Tuning an antibody against a bacterial cupin

The target is a bacterial Cupin 2 conserved barrel domain protein. The site addressed here combines a stretch of beta-strand surface with neighbouring loops, and the binder is an antibody Fv, a pair of heavy-chain and light-chain variable domains. None of these antibodies has been made or tested, so every structure and outcome is a computed prediction.

Target sequence: MGKVSGVDMKSDPYAKYVIKTDIKFKPLEKITADRIIHDCPHDWFNQTLCKLNNSVVRLGIFKGEFHFHKHDNEDEFFFVLDGTFFVDYENKTIELKRHQGIVVPKGVVHRTRATKKAVVLMVELDSVTATGD

Starting antibody: VH: QVQLKESGPGLVAPSQSLSITCTVSGFSLTYATIHWVRQPPGKGLEWLGVIYFMDVKGYNSALMSRLSINRDNSKSQVFLKLNSLQTDDTAIYYCARQVAGPGSQFDYWGQGTLVTVSA VL: DIQMTQSPASLSASVGETVTITCRASENVSDVLAWYQHKQGKSPQLLVYNADELAEGVPSRFSGSGSGTQFSLKINSLQPEDFGSYYCQHRYTLPWTFGGGTKLEIK

Folding the sequences together gives this model.
């Protein structure tokens, strides 16, 4: 028996990303990232930490490459806590090291990547679809 | 079972246009990233361009005025077009898949197709 | 565009020797550098990515090192199958340029 009959094994282009949108820390709860960073077994991991007004603050732990995408209605803030993170848009590459960041405006087609583990803080509206529009 | 195969015209006259088709199998082209590379006789490898997911494209800056890359996902095909051919466009042309992983490397290449530009 | 200067252009060595090939980038490419082996009549084959990570199935006698603008590929204990050409390629930003290549010939 080769493939299992009756199972639709459609390729999920986003299966390599682990994206957790549950809000991990309540208001007035201390936000602590060290255990999340230490325990992460995934190459591309993104976790919502908390909600702030209509925005979410997220922790990214990245090694590899996200696909080119855009967000029609949401800016994305990236701030590097550790490692080196790259943002590509058009024919440009922006290299971000520890304590550097960038805002990618809505409508800008871009992709993000890291060759070694990078830890990145992100802020974006809670309406965002993480894999893009 | 991942495979890529280039199909091209073999011999083309100068000033004409070159069209090469990369036919893929064993994976869905829809979310894939495909690069083109060539090697002129007796010379090194030259990166030509890329087509990403969402049809984001990048081209070798020396060639970008003459070069276009397109795809048809339903036919599992990627197309390279190079206009205004010169004899130094003679080369073996390859397509290659970029894996979406930690290294973003070219994990599979076609066998290459020789194109000769000669009067 | 970032230019990759590879040296030596050709190299002769005996089976069992250790050889080193170098690659210099005209601008910083961080560690976003790959090495390929290319034998005549075949497709290029990835050896090393991210400067120092071995591709799947590549023998441990191959190793890469470097960052920024200076990179090396080392082949310990050369084998007959190592004959061919070697190319570095940065993947830092488009265009992804290759080095000029090193032709490795067995004495």
């Amino acid at each position: 028996m080769g493939k299992v009959s009756g199972v639709d094994m459609k390729s999920d282009p986003y299966a390599k990303y682990v994206i957790k949108t549950d809000i991990k820390f309540k208001p007035l709860e201390k936000i602590t990232a060290d255990r999340i960073i230490h325990d992460c077994p995934h190459d591309w991991f993104n976790q919502t930490l908390c909600k702030l007004n209509n925005s979410v603050v997220r922790l990214g732990i990245f090694k590899g490459e996200f696909h080119f995408h855009k967000h029609d209605n949401e800016d994305e803030f990236f701030f590097v806590l550790d490692g080196t993170f790259f943002v590509d848009y058009e024919n440009k590459t922006i290299e971000l090291k520890r304590h550097q960041g960038i805002v990618v405006p809505k409508g800008v087609v871009h992709r993000t990547r890291a060759t070694k583990k990078a830890v990145v803080l992100m802020v974006e509206l809670d309406s965002v679809t993480a894999t893009g529009d | 079972q991942v495979q890529l195969k280039e199909s091209g015209p073999g011999l083309v006259a100068p000033s004409q246009s070159l069209s090469i088709t990369c036919t893929v199998s064993g994976f869905s082209l829809t979310y894939a990233t495909i690069h083109w590379v060539r090697q002129p006789p007796g010379k090194g490898l030259e990166w030509l361009g890329v087509i990403y997911f969402m049809d984001v494209k990048g081209y070798n800056s020396a060639l970008m005025s003459r070069l276009s890359i397109n795809r048809d996902n339903s036919k599992s095909q990627v197309f390279l077009k190079l206009n205004s051919l010169q004899t130094d466009d003679t080369a073996i042309y390859y397509c290659a898949r970029q894996v979406a992983g930690p290294g973003s490397q070219f994990d599979y290449w076609g066998q290459g197709t020789l194109v000769t530009v000669s009067a | 565009d970032i230019q990759m200067t590879q040296s030596p252009a050709s190299l002769s060595a005996s089976v069992g020797e250790t050889v080193t090939i170098t690659c210099r980038a005209s601008e910083n490419v961080s560690d976003v550098l790959a090495w390929y082996q290319h034998k005549q009549g075949k497709s290029p084959q990835l050896l090393v990515y991210n400067a120092d990570e071995l591709a799947e199935g590549v023998p441990s006698r191959f190793s890469g090192s470097g960052s920024g603008t200076q990179f090396s590929l080392k082949i310990n204990s050369l084998q007959p199958e190592d004959f061919g050409s070697y190319y570095c390629q940065h993947r830092y930003t488009l265009p992804w340029t290759f080095g000029g290549g090193t032709k490795l010939e067995i004495k």

Residues are numbered sequentially along each chain, without an antibody numbering scheme. The target presents aromatic rings at Phe68 and Phe86, positive charges at Lys63, Arg111, Arg113 and Lys116, and hydrogen-bonding groups at Thr93, Glu95 and Thr115. Each variant is built from, and compared with, the best design so far, called the parent.

What does light-chain L94Y do to predicted binding? Leu94, in CDR-L3, only grazes target Asn91.

Result: The effect is strongly negative. The variant has no reliable modelled pose, so its contacts are unknown. One possibility is that a rigid aromatic ring needs more room than this position offers.

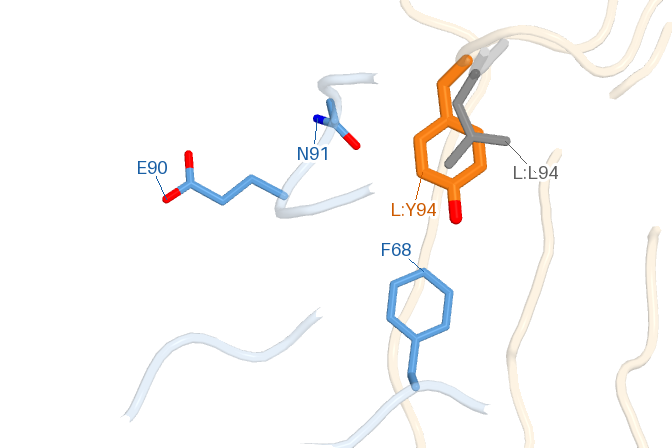
Light-chain L94Y laid onto the parent's pose, with the old side chain in gray, the new one in orange, and target Phe68, Glu90 and Asn91 in blue. Here and below, any dashes link polar atoms that lie close in one sampled model; a bond that most other predictions lack is treated as absent in the text.

Does light-chain Y92N sacrifice binding strength? Tyr92, in CDR-L3, rests against target Phe86 and Glu95 and hydrogen-bonds to Glu95, while its backbone bonds to target Thr93 and Arg113.

Result: Yes, much of the predicted strength is lost, and no dependable pose emerges. Asparagine is probably too short to replace both the ring's packing and its reach toward Glu95.

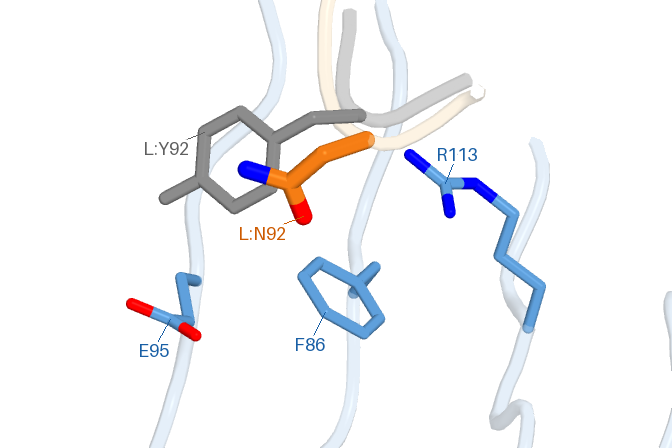
Light-chain Y92N beside target Phe86, Glu95 and Arg113.

What does light-chain T93L do to affinity? This CDR-L3 threonine hydrogen-bonds to the target's own Thr93.

Result: It lowers predicted affinity sharply and leaves the antibody's placement uncertain. Leucine is larger and has no hydroxyl, which may make it a poor match for a close, polar contact.

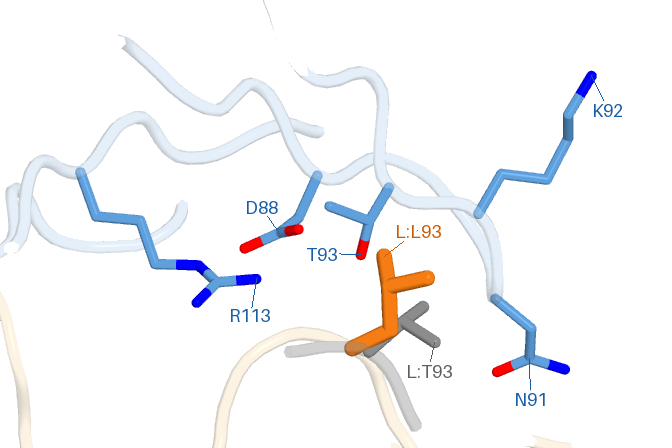
Light-chain T93L laid onto the parent's pose, near target Asp88, Asn91, Lys92, Thr93 and Arg113.

What is the effect of heavy-chain G58N with light-chain N50E/Y92N? Gly58, in CDR-H2, brushes target Asn91. Asn50, in CDR-L2, lies against target Thr115 and hydrogen-bonds to its backbone, while its own backbone bonds to target Lys116. Tyr92 covers target Phe86 and Glu95.

Result: Strongly negative for predicted binding, with no trustworthy pose. Y92N is damaging alone and could account for this, so we learn little about the other two changes.

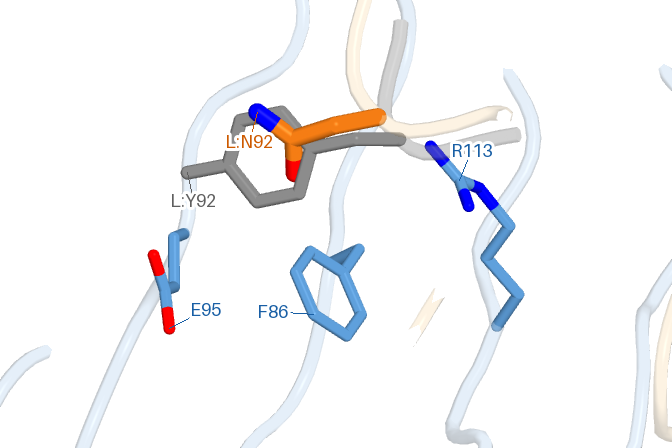
Light-chain Y92N laid onto the parent's pose, with target Phe86, Glu95 and Arg113.

Does heavy-chain M54L with light-chain E53D/T93Q cost binding strength? Met54, in CDR-H2, leans on target His69. Glu53, in CDR-L2, forms salt bridges with target Lys63 and Lys116, and light-chain Thr93 bonds to target Thr93.

Result: Yes, the predicted cost is large, and the complex cannot be modelled reliably. A shorter acid might struggle to reach both lysines, or glutamine might be too long for the threonine's site, but the changes cannot be separated.

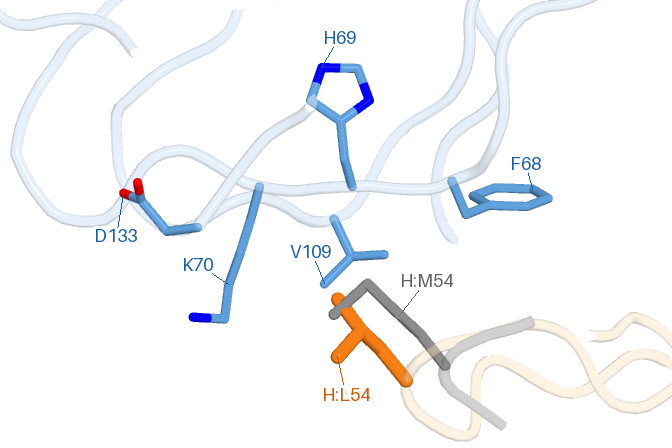
Heavy-chain M54L among target Phe68, His69, Lys70, Val109 and Asp133.

What happens to affinity with light-chain W96Y? Trp96, in CDR-L3, makes only glancing contact with target Arg111.

Result: Predicted affinity rises greatly, and this variant replaces the starting antibody as the parent. Tyr96 hydrogen-bonds to Arg111, and elsewhere heavy-chain Arg97 gains a salt bridge with target Asp8. Tyrosine's hydroxyl can accept a hydrogen bond from arginine, whereas tryptophan's ring NH is a donor, which plausibly explains the better match.

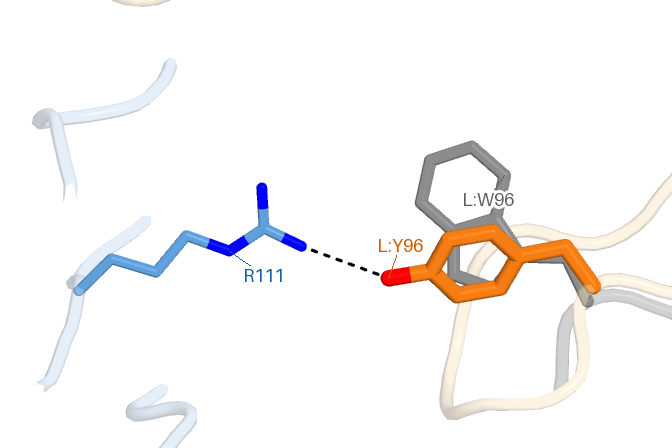
Light-chain W96Y next to target Arg111.

How does heavy-chain G58D affect binding? Gly58 sits at the edge of the interface, just reaching target Asn91.

Result: The predicted effect is strongly negative, with no credible pose to inspect. There may be little room for a side chain here, and the new negative charge could also repel nearby target Glu90.

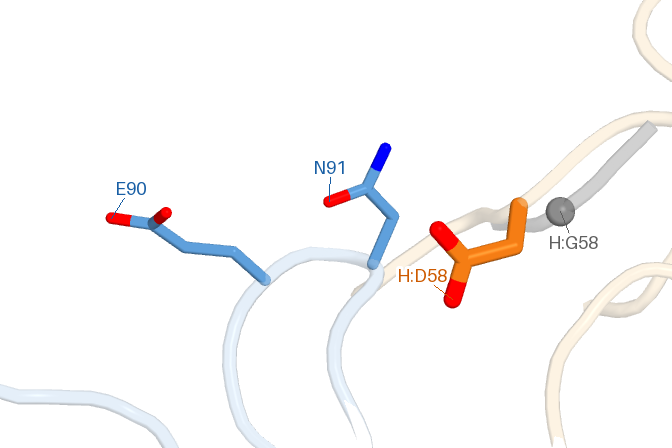
Heavy-chain G58D near target Glu90 and Asn91.

Is binding strength sacrificed by heavy-chain Y31M with light-chain D52W/T93E? Tyr31, in CDR-H1, sits against target Pro13. Asp52, in CDR-L2, pairs with the charge of target Lys116, and light-chain Thr93 bonds to target Thr93.

Result: Yes, predicted strength falls steeply and the pose is unresolved. Removing a ring, a salt-bridging acid and a small hydroxyl side chain at once offers several possible causes.

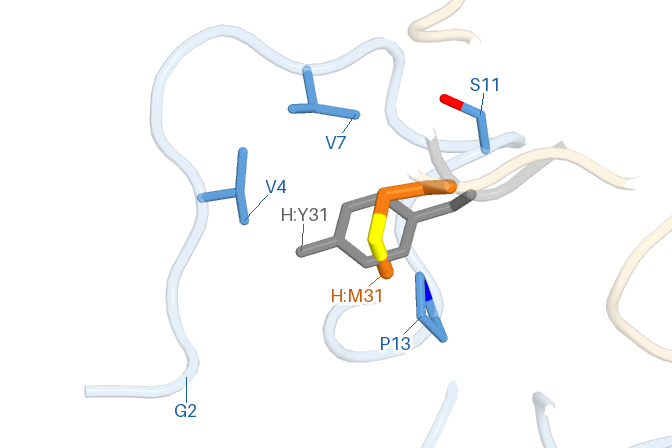
Heavy-chain Y31M laid onto the parent's pose, with target Gly2, Val4, Val7, Ser11 and Pro13.

What does light-chain N50Y/D52E/L94I do to affinity? Asn50 hydrogen-bonds to the target loop at Thr115 and Lys116, Asp52 pairs with Lys116, and in this parent Leu94 rests on target Asn91.

Result: It lowers predicted affinity. Glu52 keeps the salt bridge and Ile94 still meets Asn91. Tyr50 lies against target Lys63 and Thr115 but makes neither of asparagine's hydrogen bonds. Salt bridges also disappear between light-chain Glu53 and target Lys116, and between heavy-chain Arg97 and target Asp8. Trading polar contacts for bulk at position 50 is a plausible cause, though it is not tested alone.

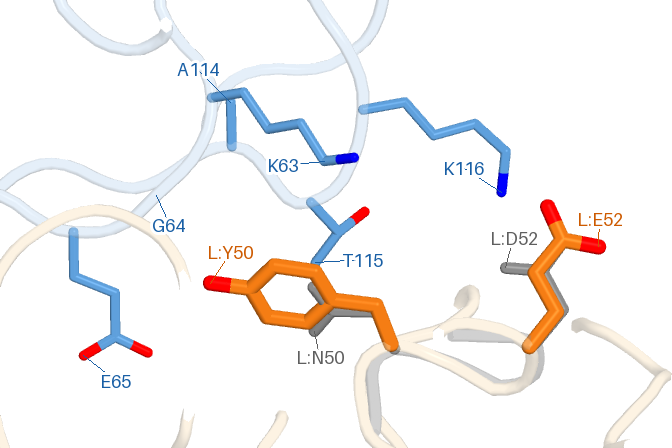
Light-chain N50Y/D52E with target Lys63, Glu65, Thr115 and Lys116.

What is the effect on binding of heavy-chain M54P/F106R with light-chain R91T? In this parent, Met54 touches target His69, Lys70 and Val109. Phe106, in CDR-H3, has no consistent target contact, and Arg91, in CDR-L3, bonds through its backbone to target Arg113.

Result: Strongly positive in the prediction, and all three changes pass into the new parent. Pro54 settles against target Phe68, Thr91 keeps the backbone bond, and Arg106 has no lasting contact either. Heavy-chain Gln98 loses a hydrogen bond to target Glu65. These contacts do not explain so large a gain. Proline may stiffen CDR-H2, and threonine may relieve charge repulsion near Arg113, but no single change can take the credit.

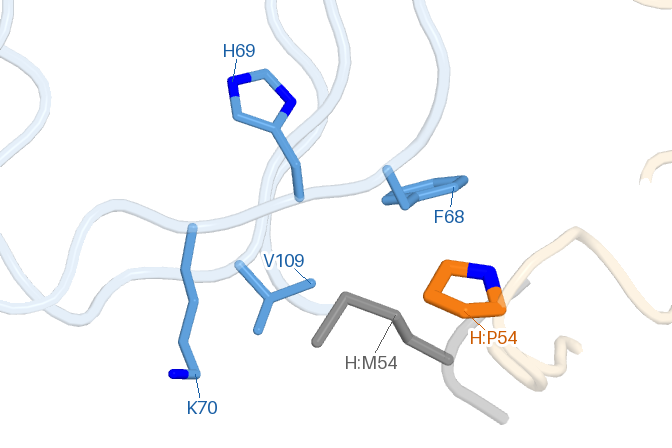
Heavy-chain M54P with target Phe68, His69, Lys70 and Val109.

Does heavy-chain Y52A with light-chain Y92W/L94W give up binding strength? Tyr52, in CDR-H2, presses against target Phe68 and Arg111 and hydrogen-bonds to the arginine. Tyr92 contacts target Phe86 and bonds to Glu95, while Leu94 meets target Asn91.

Result: Yes, predicted binding is far weaker, and the pose shifts. Ala52 still touches Phe68 but loses Arg111. Trp92 keeps its backbone bonds and Phe86 contact but loses Glu95, and Trp94 moves onto Phe68. Elsewhere, heavy-chain Tyr31 trades target Pro13 for His67, and light-chain Asn28 loses its bond to Glu95. Lost hydroxyls and added bulk probably combine to unsettle the fit.

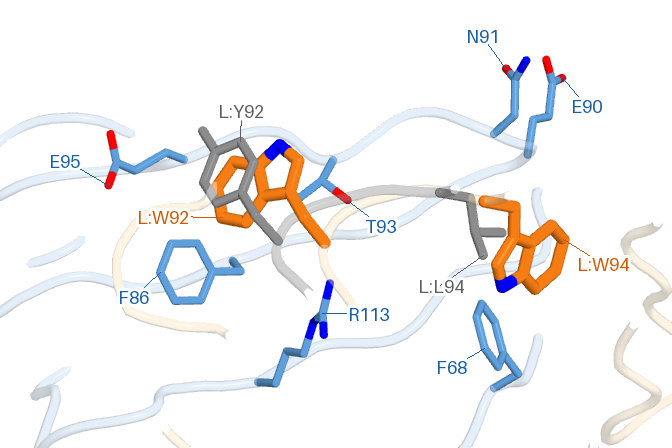
Light-chain Y92W/L94W with target Phe68, Phe86, Asn91, Thr93, Glu95 and Arg113.

How does affinity respond to light-chain T93Y? The parent's threonine still hydrogen-bonds to target Thr93.

Result: Predicted affinity drops. Tyr93 only skims that residue, and the bond is gone. Having a hydroxyl is apparently not enough, since tyrosine holds it much farther from the backbone.

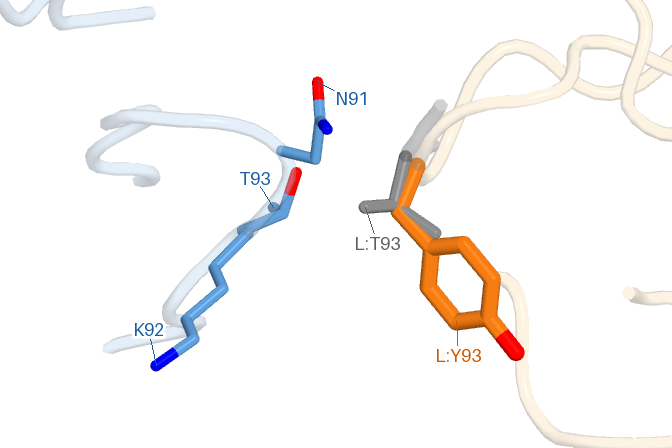
Light-chain T93Y beside target Asn91, Lys92 and Thr93.

What effect does heavy-chain G26S/F53L with light-chain S30Y have on binding? Gly26, in CDR-H1, has no stable target contact, and Phe53, in CDR-H2, rests on target His67. Ser30, in CDR-L1, touches target Phe86 and hydrogen-bonds to Glu95.

Result: The predicted effect is negative. Ser26 grazes target Asp8, Leu53 contacts target Phe68 instead of His67, and Tyr30 covers Phe86 and Glu95 without the hydrogen bond. New packing appears elsewhere, but heavy-chain Pro54 leaves Phe68, and light-chain Asn28 and Asn50 lose their respective bonds to target Glu95 and Thr115. The added packing seems not to repay those losses.

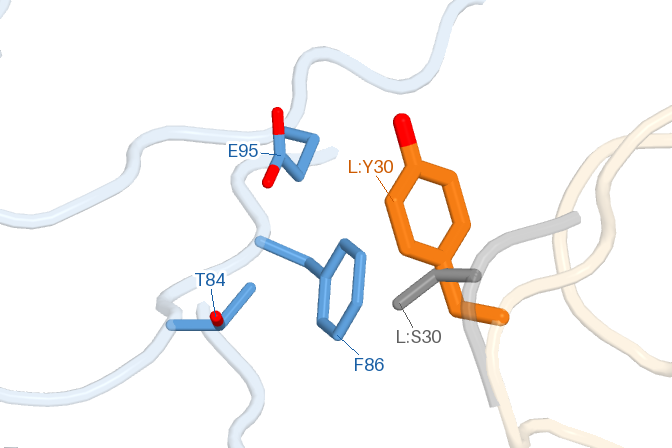
Light-chain S30Y near target Thr84, Phe86 and Glu95.

Does heavy-chain S28Q sacrifice binding strength? Ser28, in CDR-H1, lightly brushes target Ser11.

Result: No, predicted strength is about the same, and the parent is kept. Gln28 makes no persistent target contact, suggesting that this peripheral position contributes little.

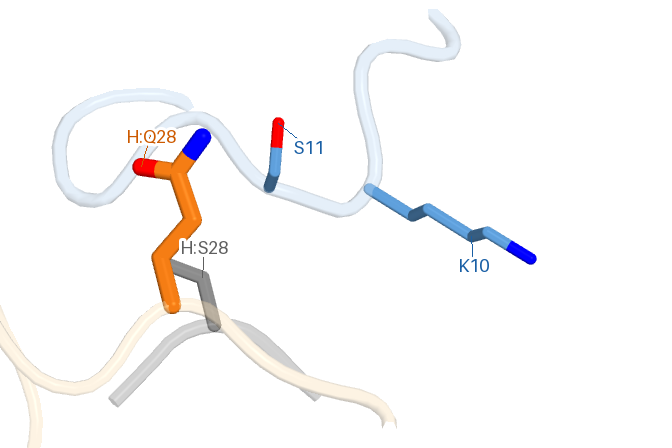
Heavy-chain S28Q near target Lys10 and Ser11.

The best design overall carries heavy-chain M54P/F106R and light-chain R91T/W96Y. It is predicted to bind far better than the starting antibody, and its interface is modelled with confidence.

Final antibody: VH: QVQLKESGPGLVAPSQSLSITCTVSGFSLTYATIHWVRQPPGKGLEWLGVIYFPDVKGYNSALMSRLSINRDNSKSQVFLKLNSLQTDDTAIYYCARQVAGPGSQRDYWGQGTLVTVSA VL: DIQMTQSPASLSASVGETVTITCRASENVSDVLAWYQHKQGKSPQLLVYNADELAEGVPSRFSGSGSGTQFSLKINSLQPEDFGSYYCQHTYTLPYTFGGGTKLEIK

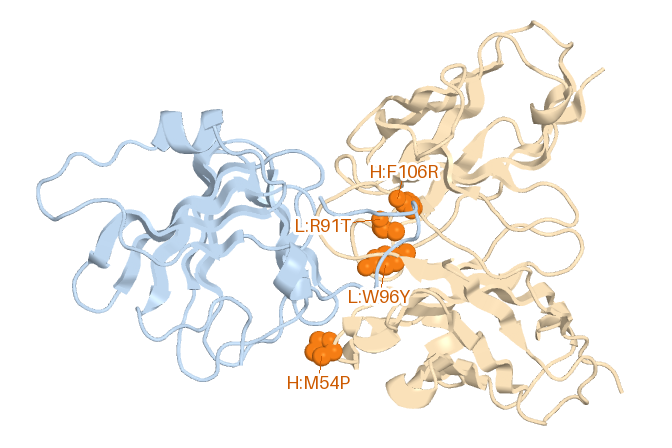
The whole final complex, with the target in pale blue, the antibody in pale orange, and the side chains that differ from the start as orange spheres.

So what does this target want from a binder? The predictions favor tyrosines where their hydroxyls can reach a partner: heavy-chain Tyr52 and light-chain Tyr96 at target Arg111, and light-chain Tyr92 across target Phe86 and Glu95. They also favor compact polar residues on the light chain, with Asn28 and Ser30 facing target Glu95, Thr93 facing target Thr93, and Asn50 facing target Thr115. Light-chain Asp31, Asp52 and Glu53 supply negative charge around target Lys116, with Glu53 also reaching Lys63. Heavy-chain Tyr31, Phe53, Pro54 and Val56 provide nonpolar packing against target Pro13, His67 and Phe68, although Pro54 is supported only together with heavy-chain Arg106 and light-chain Thr91.

The predictions argue against replacing light-chain Tyr92, enlarging light-chain Thr93, putting an aromatic ring at light-chain position 94, or placing aspartate at heavy-chain position 58. Less directly, the combined changes warn against giving up a well-placed hydrogen bond for a bigger side chain.